The target is the FMN-binding split barrel domain-containing protein of the bacterial general stress protein family: MKSLNLKRRHLLSALLLCIATPSIFGQQPQRRSKEELIVAAREIMTTTRYCALITTDRRGRANARTMDAFSPDENMIVWFGTNPLSRKVSEIRRNPQVTLYYFDRENQAYVSIQGIARLVNDPKEKARHWKDDWKAFYPDRDKSYLLIEVRPVRLEVVNTKTGVVGTARDWAPPSVNFRRRNQYR

The starting design is a 66-residue minibinder: MTLKEEIAALSPEVLEIVEKMIVIVKANDGFEGSEAYKELFNLLSPEEQEKVAKMIYRVQGDPDLS

This is the structural model for those sequences.
Amino acid sequence: MKSLNLKRRHLLSALLLCIATPSIFGQQPQRRSKEELIVAAREIMTTTRYCALITTDRRGRANARTMDAFSPDENMIVWFGTNPLSRKVSEIRRNPQVTLYYFDRENQAYVSIQGIARLVNDPKEKARHWKDDWKAFYPDRDKSYLLIEVRPVRLEVVNTKTGVVGTARDWAPPSVNFRRRNQYR
Amino acid sequence: MTLKEEIAALSPEVLEIVEKMIVIVKANDGFEGSEAYKELFNLLSPEEQEKVAKMIYRVQGDPDLS
């Protein structure tokens, strides 16, 4: 069975050569930089557009719903429009800690963001953050339309197709922490 | 005229659409992400759309409509 053993040796040799060839641009175990992870996350969030917004109720239970998100800005802040009478608004008033979750099935990719929500009624911000097809939801843009601003605290990003993945050692996705002034909750 | 009376005064075709939209609004905290809601809304004429959007907003604030 020399031909079978020879094929196994070639396969093992090819595998070892791939493993033993370090990148000339530095060490691959360094992972992606913070900036590279943010670029990867921004791409997923912009392409997916819709995300789950996860809030906490009075009993500490998570409630999730689909939201039509604006693309994140330069600071990774995400905006949503909403009805001020909705359950999510009362939950955010009570507990501003939220999670955003974006799933891209085609690329086997996701973004998870732990953030702090703020309810914004400023007319300039409401004019800046508008989509034409939202007239179905917000007939009076002064009274029926409220913004949710989500500032990121921590972001996790995975994109299997592009190799933005964790390692077998830590079983954790690549992540970015955003610096905060207050440590609480 | 009450909101209930205004809704009841819609034509039969518009009333059927609006009743389905009300179900979605009351059953779904995330109706803003509902394609079904937008599809129903788009069945309405532009004049009907303006009127109905105001009605749906008022429904959300009216505890007597269930």

The site on the target combines strand residues such as Tyr50 and Arg65 to Asp68, a stretch from Gly81 to Lys88, and a helix and loop spanning Asp133 to Ser144. It offers charged side chains, backbone groups and nonpolar surface. All structures and binding outcomes here are computed predictions, not experimental measurements. Each variant is made from, and compared with, the best design so far, called the template.

## Lysine at 32

What does Glu32→Lys do in the binder's loop? The modelled interface deteriorates. Glu32 hydrogen-bonds to the target's Thr82 and the backbone of Asn83, and forms a salt bridge with Lys88. The variant cannot be placed reliably, plausibly because lysine cannot accept hydrogen bonds and brings positive charge near Lys88. Glu32 stays.

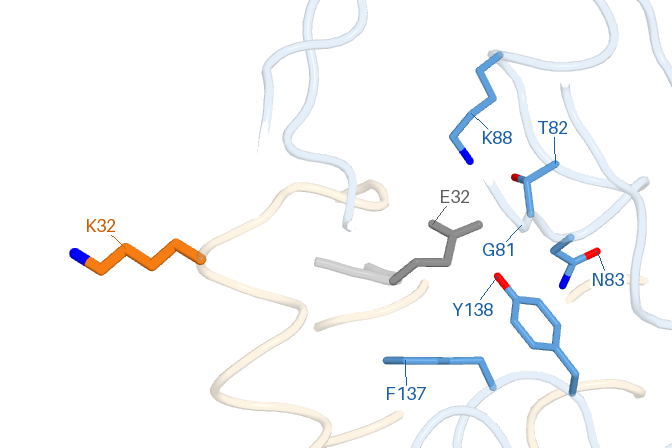
Glu32→Lys overlaid on the template's pose near Thr82, Asn83 and Lys88, with the old side chain gray, the new one orange and target residues blue. Throughout, dashed lines are the polar contacts of just the one model drawn; a bond that most other predictions lack is treated as absent in the text.

## Leucine at 38

How does Lys38→Leu fare in the binder's third helix? Predicted affinity is about the same. Lys38 pairs with the target's Asp133 and rests on Phe137, but also lies near the like-charged Arg49. Leucine keeps only the Phe137 contact, so losing an attraction and a repulsion may roughly cancel. The template is unchanged.

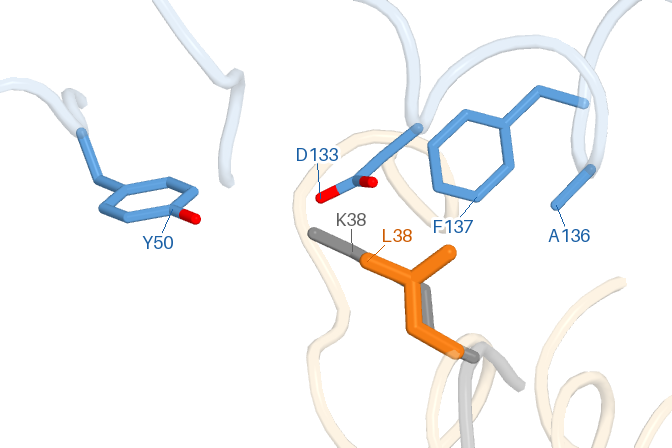
Lys38→Leu beside the target's Asp133 and Phe137.

## Glutamine at 35

What follows from Glu35→Gln in the same helix? The modelled interface holds level. Glu35 only grazes the target's Tyr50, and glutamine makes no lasting contact, so the charge appears to matter little here. The mutation is not kept.

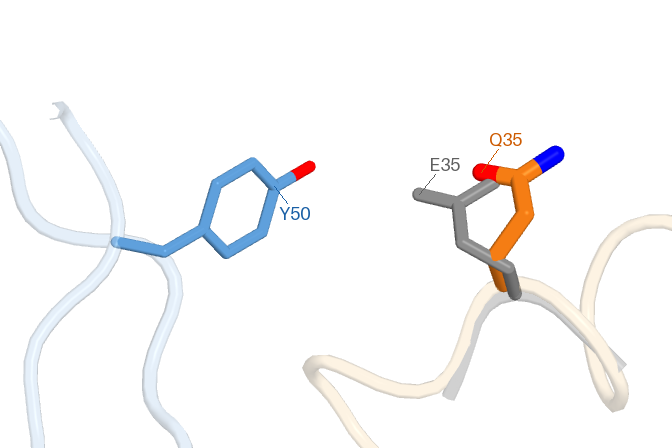
Glu35→Gln near the target's Tyr50.

## Phenylalanine at 54

What is the effect of Lys54→Phe in the binder's fourth helix? There is little change in predicted affinity. Lysine already lies against the target's Pro139, and the ring keeps that contact while reaching Asp140. A nonpolar ring may gain little beside a carboxylate. Lys54 remains.

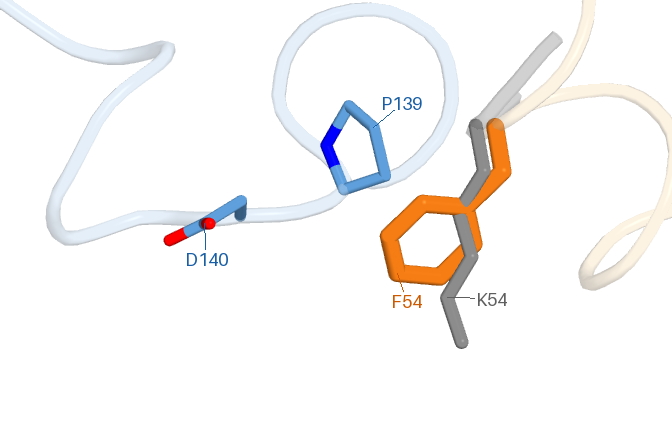
Lys54→Phe with the target's Pro139 and Asp140.

## Histidine at 38

How does Lys38→His compare with the template? It is computed to be unfavorable, and the variant has no dependable pose. Losing the salt bridge to the target's Asp133 is an incomplete explanation, since leucine loses it harmlessly. Perhaps a rigid, polar ring fits against Phe137 less well than an aliphatic chain. The template keeps lysine.

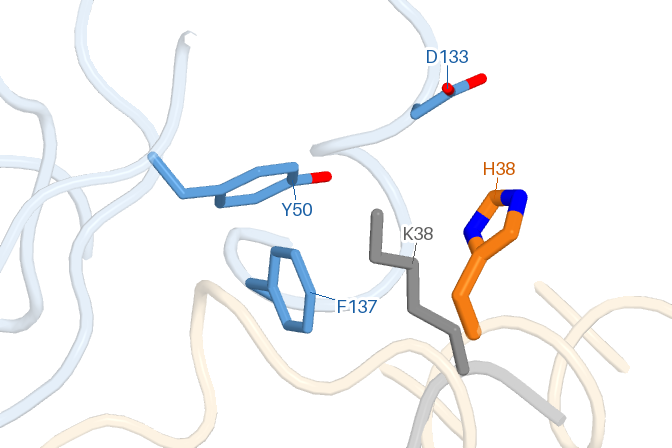
Lys38→His near the target's Tyr50, Asp133 and Phe137.

## Valine at 37

What happens with Tyr37→Val in the third helix? Predicted affinity decreases. The tyrosine lies against the target's Ala136 and Phe137 and hydrogen-bonds to the Ala136 backbone. With valine, the model finds no convincing arrangement, probably because the short side chain cannot cover the same surface. Tyr37 is retained.

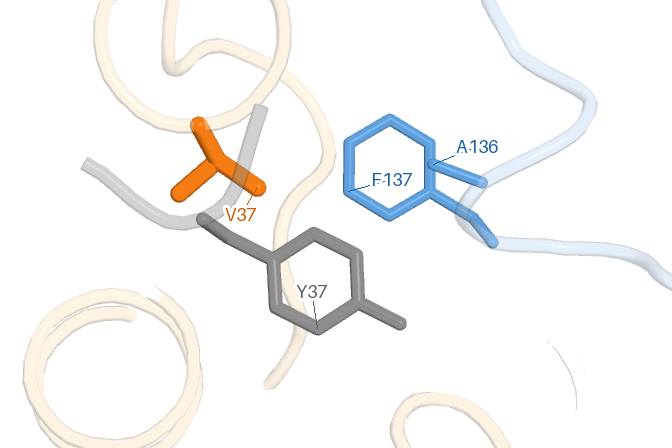
Tyr37→Val opposite the target's Ala136 and Phe137.

## Isoleucine at 31

What does Phe31→Ile bring to the loop? The change is computed to be roughly neutral. Phenylalanine touches the target's Asn83 and Phe137, whereas isoleucine touches only Phe137. The binder's Glu32 gains contact with Met67 but loses its bond to the Asn83 backbone, and Lys38 gains a salt bridge to Asp68. An aromatic ring seems optional here, though the template stays as it is.

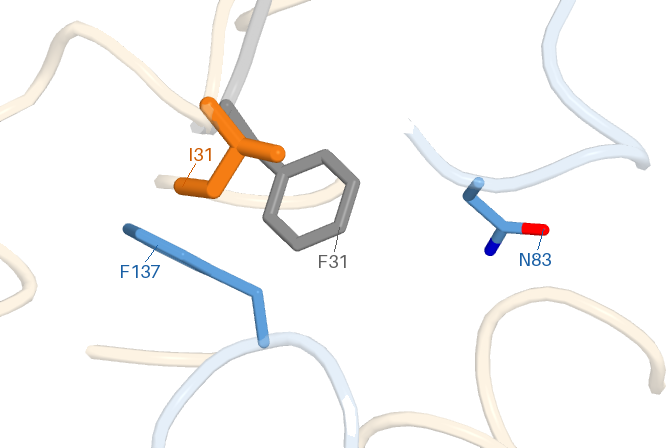
Phe31→Ile with the target's Asn83 and Phe137.

## Valine at 60

How does the fourth helix take Gln60→Val? The modelled interface improves. Glutamine offers a hydrogen bond to the target's Asn83, while valine nestles against Asn83, Leu85 and Ser86. The binder's Glu32 also gains contact with Phe137. Compact nonpolar packing seems to suit this patch better than a flexible polar side chain. This variant becomes the template.

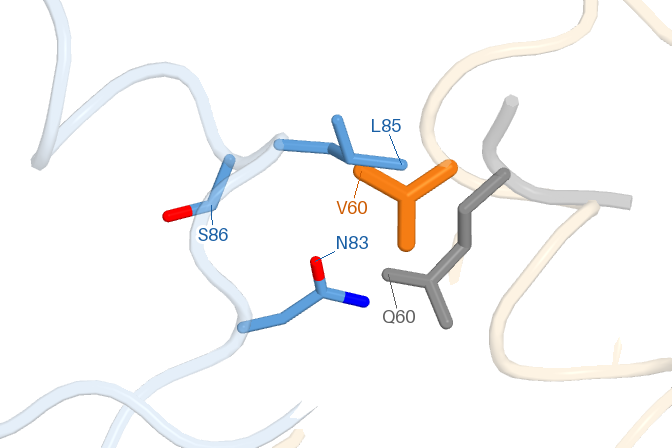
Gln60→Val against the target's Asn83, Leu85 and Ser86.

## Positions 29, 33, 41 and 57

What comes of combining Asp29→Trp, Gly33→Phe, Phe41→Ile and Tyr57→Ser? Predicted affinity decreases sharply, and no reliable pose emerges.

In the template's loop, Asp29 forms salt bridges with the target's Arg65, Arg87 and Lys88, and Gly33 skims Tyr50, Thr66 and Asp68. From the helices, Phe41 rests on Lys135 and Ala136, and Tyr57 spreads across Asn83 to Leu85, Pro139 and Ser144. Lost charge, a crowded loop and reduced packing could all contribute, but their effects cannot be separated. None is kept.

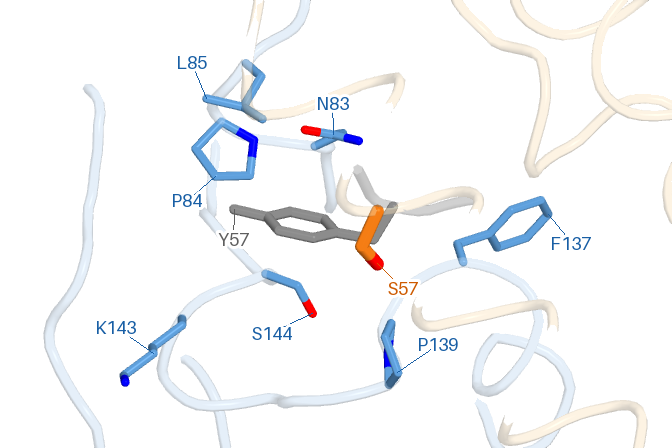
Tyr57→Ser overlaid on the template's pose near the target's Asn83, Leu85, Pro139 and Ser144.

## Proline at 31

What does the loop make of Phe31→Pro? Predicted affinity increases. Both residues lean on the target's Phe137, so the direct contact does not explain the gain.

Nearby, the binder's Asn28 gains a hydrogen bond to the Thr66 backbone, and Glu32 trades its hydrogen bond with Thr82 for one with Tyr138 while reaching Met67. Asp29 loses its salt bridge to Arg87, and Ala53 eases off Pro139. Proline restricts the backbone and may hold the loop in a useful shape, which isoleucine would not do. Pro31 joins the template.

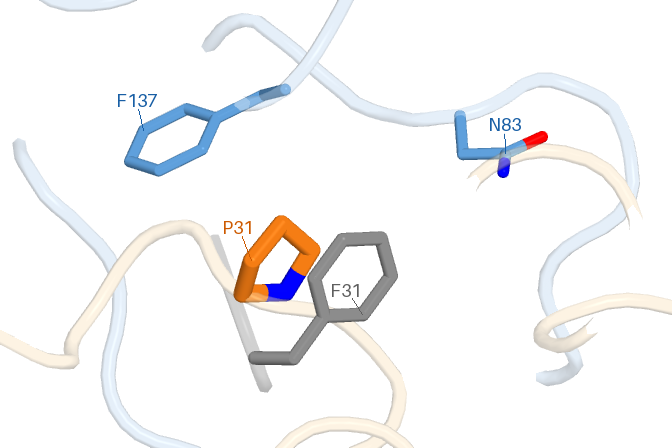
Phe31→Pro beside the target's Asn83 and Phe137.

## Positions 22, 38, 55 and 56

How do Ile22→Val, Lys38→Leu, Met55→Ile and Ile56→Met fare together? The combination is computed to be favorable. Only position 38 steadily touches the target. Leucine there keeps the packing on Asp133 and Phe137, shedding both the Asp133 salt bridge and the repulsion from Arg49. The binder's Glu32 loses its Met67 contact and Lys88 salt bridge, and Tyr37 loses its bond to the Ala136 backbone.

These contacts do not account for the gain. Leu38 alone was neutral on an earlier template, and the changes in the second and fourth helices may adjust the binder's own packing, so no single mutation earns the credit. All four carry forward.

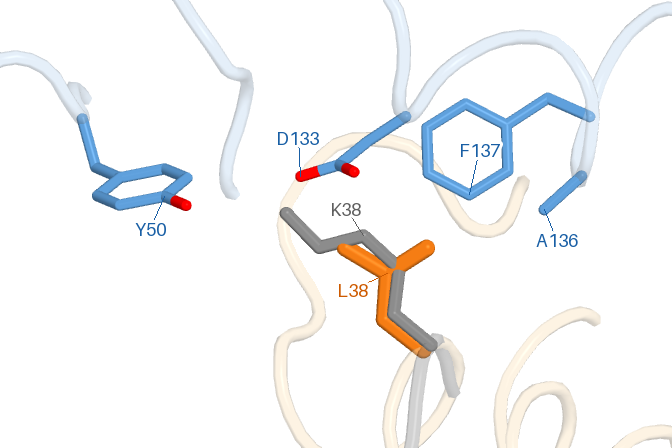
Lys38→Leu with the target's Asp133, Ala136 and Phe137.

## Positions 29, 41, 53 and 57

What is the result of Asp29→Asn, Phe41→Trp, Ala53→Asn and Tyr57→Trp? The modelled interface deteriorates severely, leaving the binder's placement uncertain.

Asparagine lacks the charge that Asp29 pairs with the target's Arg65 and Lys88. The other mutations add bulk where Phe41 meets Ala136, where Ala53 brushes Lys135, Ala136 and Pro139, and where Tyr57 lies between Leu85 and Pro139. Lost attraction or crowding could be responsible, and this variant cannot distinguish them. The template stands.

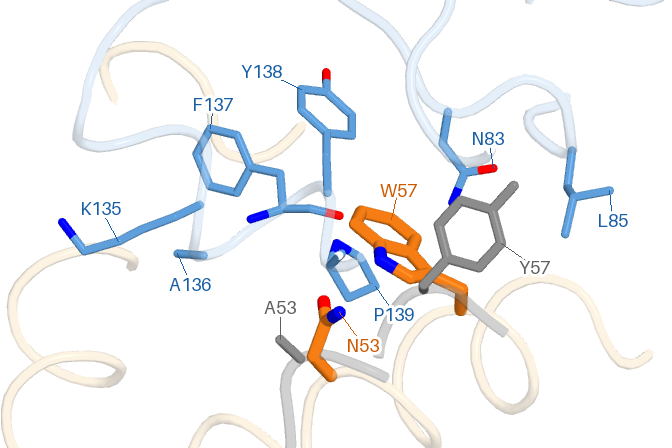
Tyr57→Trp and Ala53→Asn overlaid on the template's pose near the target's Leu85, Ala136 and Pro139.

## Arginine at 60

Where does Val60→Arg lead? It is computed to be strongly unfavorable. Valine sits against the target's Asn83 and Ser86, which arginine hardly reaches. The binder's Glu32 regains contacts with Met67, Thr82 and Lys88, but Asn28 and Asp29 lose hydrogen bonds to the backbone of Thr66, Arg87 and Lys88. A long, charged side chain apparently fits poorly and unsettles the loop too. Val60 stays.

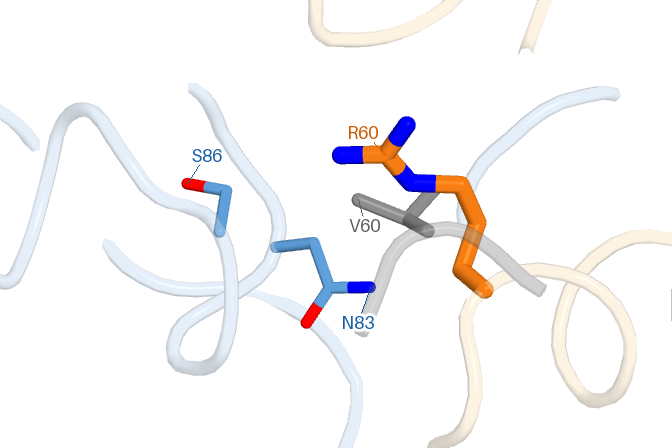
Val60→Arg near the target's Asn83 and Ser86.

## Tryptophan at 57

What does Tyr57→Trp do alone? Predicted affinity is essentially unchanged. Tryptophan keeps the backbone hydrogen bond to the target's Asn83 and the packing on Leu85, Pro139 and Ser144, while exchanging packing on Asn83 and Pro84 for Lys143. The binder's Ala53 replaces Lys54 against Pro139, and Glu32 recovers its Lys88 salt bridge.

Either large ring seems acceptable, so tryptophan alone does not explain the earlier loss in combination. The template keeps tyrosine.

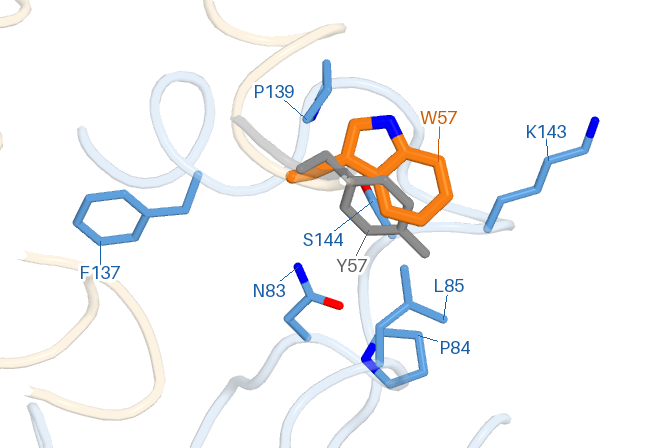
Tyr57→Trp among the target's Leu85, Pro139, Lys143 and Ser144.

## Positions 29, 32, 35 and 37

How does the binder respond to Asp29→Gly, Glu32→Lys, Glu35→Asp and Tyr37→Phe? A large decrease in predicted affinity follows, with no trustworthy pose.

Glycine removes Asp29's salt bridges, and lysine replaces a glutamate that hydrogen-bonds to the target's Tyr138 and Asn83 backbone. Aspartate shortens the side chain now bonded to Tyr50, while phenylalanine preserves the ring that meets Phe137. Lys32 was unfavorable alone, making it a likely contributor, but the others' shares are unknown. All are set aside.

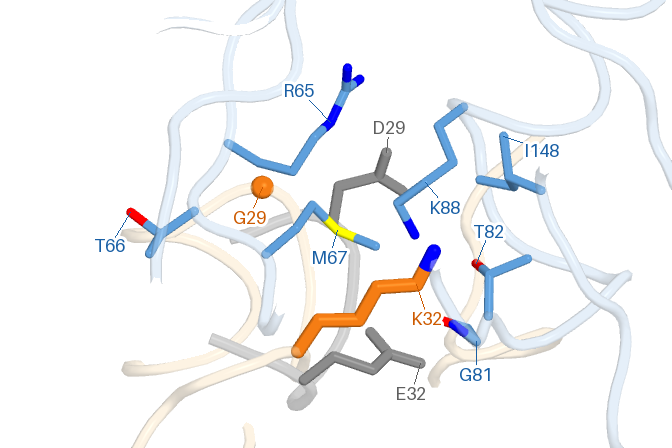
Glu32→Lys and Asp29→Gly overlaid on the template's pose near the target's Arg65, Thr82 and Lys88.

## Positions 28, 29, 37 and 38

What do Asn28→Asp, Asp29→Glu, Tyr37→Ile and Leu38→Thr produce? The set is computed to be highly unfavorable, and the model cannot settle on a complex.

Asn28, at the end of the second helix, bonds to the target's Thr66 backbone, and aspartate lacks its amide donor. Glutamate preserves the charge at 29 but changes its reach toward Arg65 and Lys88. Ile37 and Thr38 offer less surface to Phe137, recalling the result with Val37. No mutation is isolated, and none is adopted.

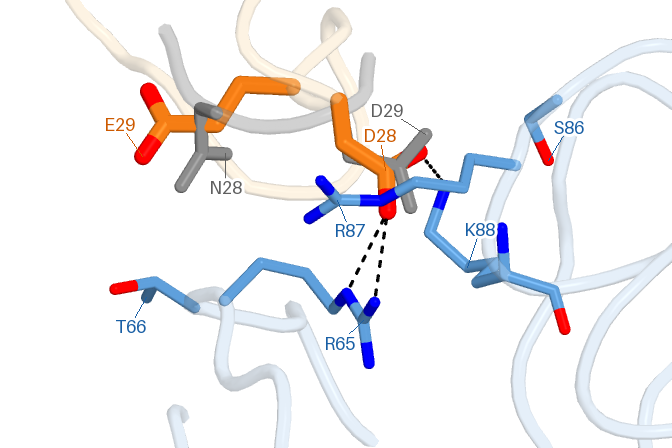
Asp29→Glu and Asn28→Asp near the target's Arg65, Thr66, Arg87 and Lys88.

## What this target wants

The best design carries Ile22→Val, Phe31→Pro, Lys38→Leu, Met55→Ile, Ile56→Met and Gln60→Val. Its predicted affinity is far above that of the start, and its interface is modelled with confidence.

Its sequence is: MTLKEEIAALSPEVLEIVEKMVVIVKANDGPEGSEAYLELFNLLSPEEQEKVAKIMYRVVGDPDLS

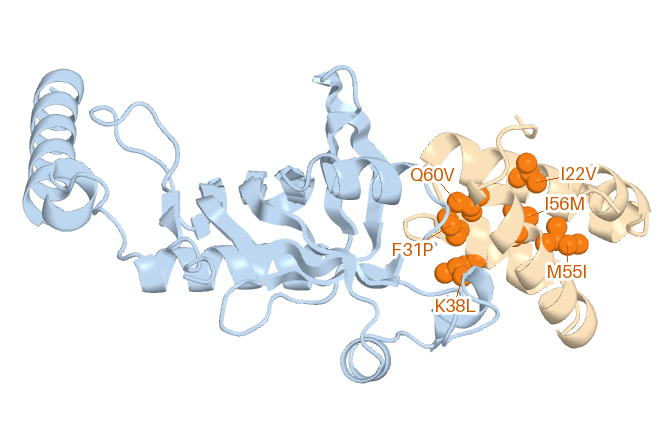
The final complex, with the target pale blue, the binder pale orange and side chains that differ from the start as orange spheres.

The predictions favor an acidic, well-shaped binder loop. Asp29 faces the target's Arg65, Arg87 and Lys88, Glu32 hydrogen-bonds to Asn83 and Tyr138, and Asn28 reaches the Thr66 backbone. Proline is preferred at 31. Every variant replacing Asp29 fares much worse, though always alongside other mutations.

On the binder's helices, the predictions favor covering the target's Ala136 and Phe137 with Tyr37, Leu38 and Phe41, although lysine also serves at 38. Position 57 suits a large aromatic ring across Leu85 and Pro139, and position 60 a compact nonpolar side chain against Asn83 and Ser86. Positions 35 and 54 tolerate the single changes tried.

The predictions argue against positive charge at 32, arginine at 60, histidine at 38, a small side chain at 37, and replacing several well-engaged residues at once.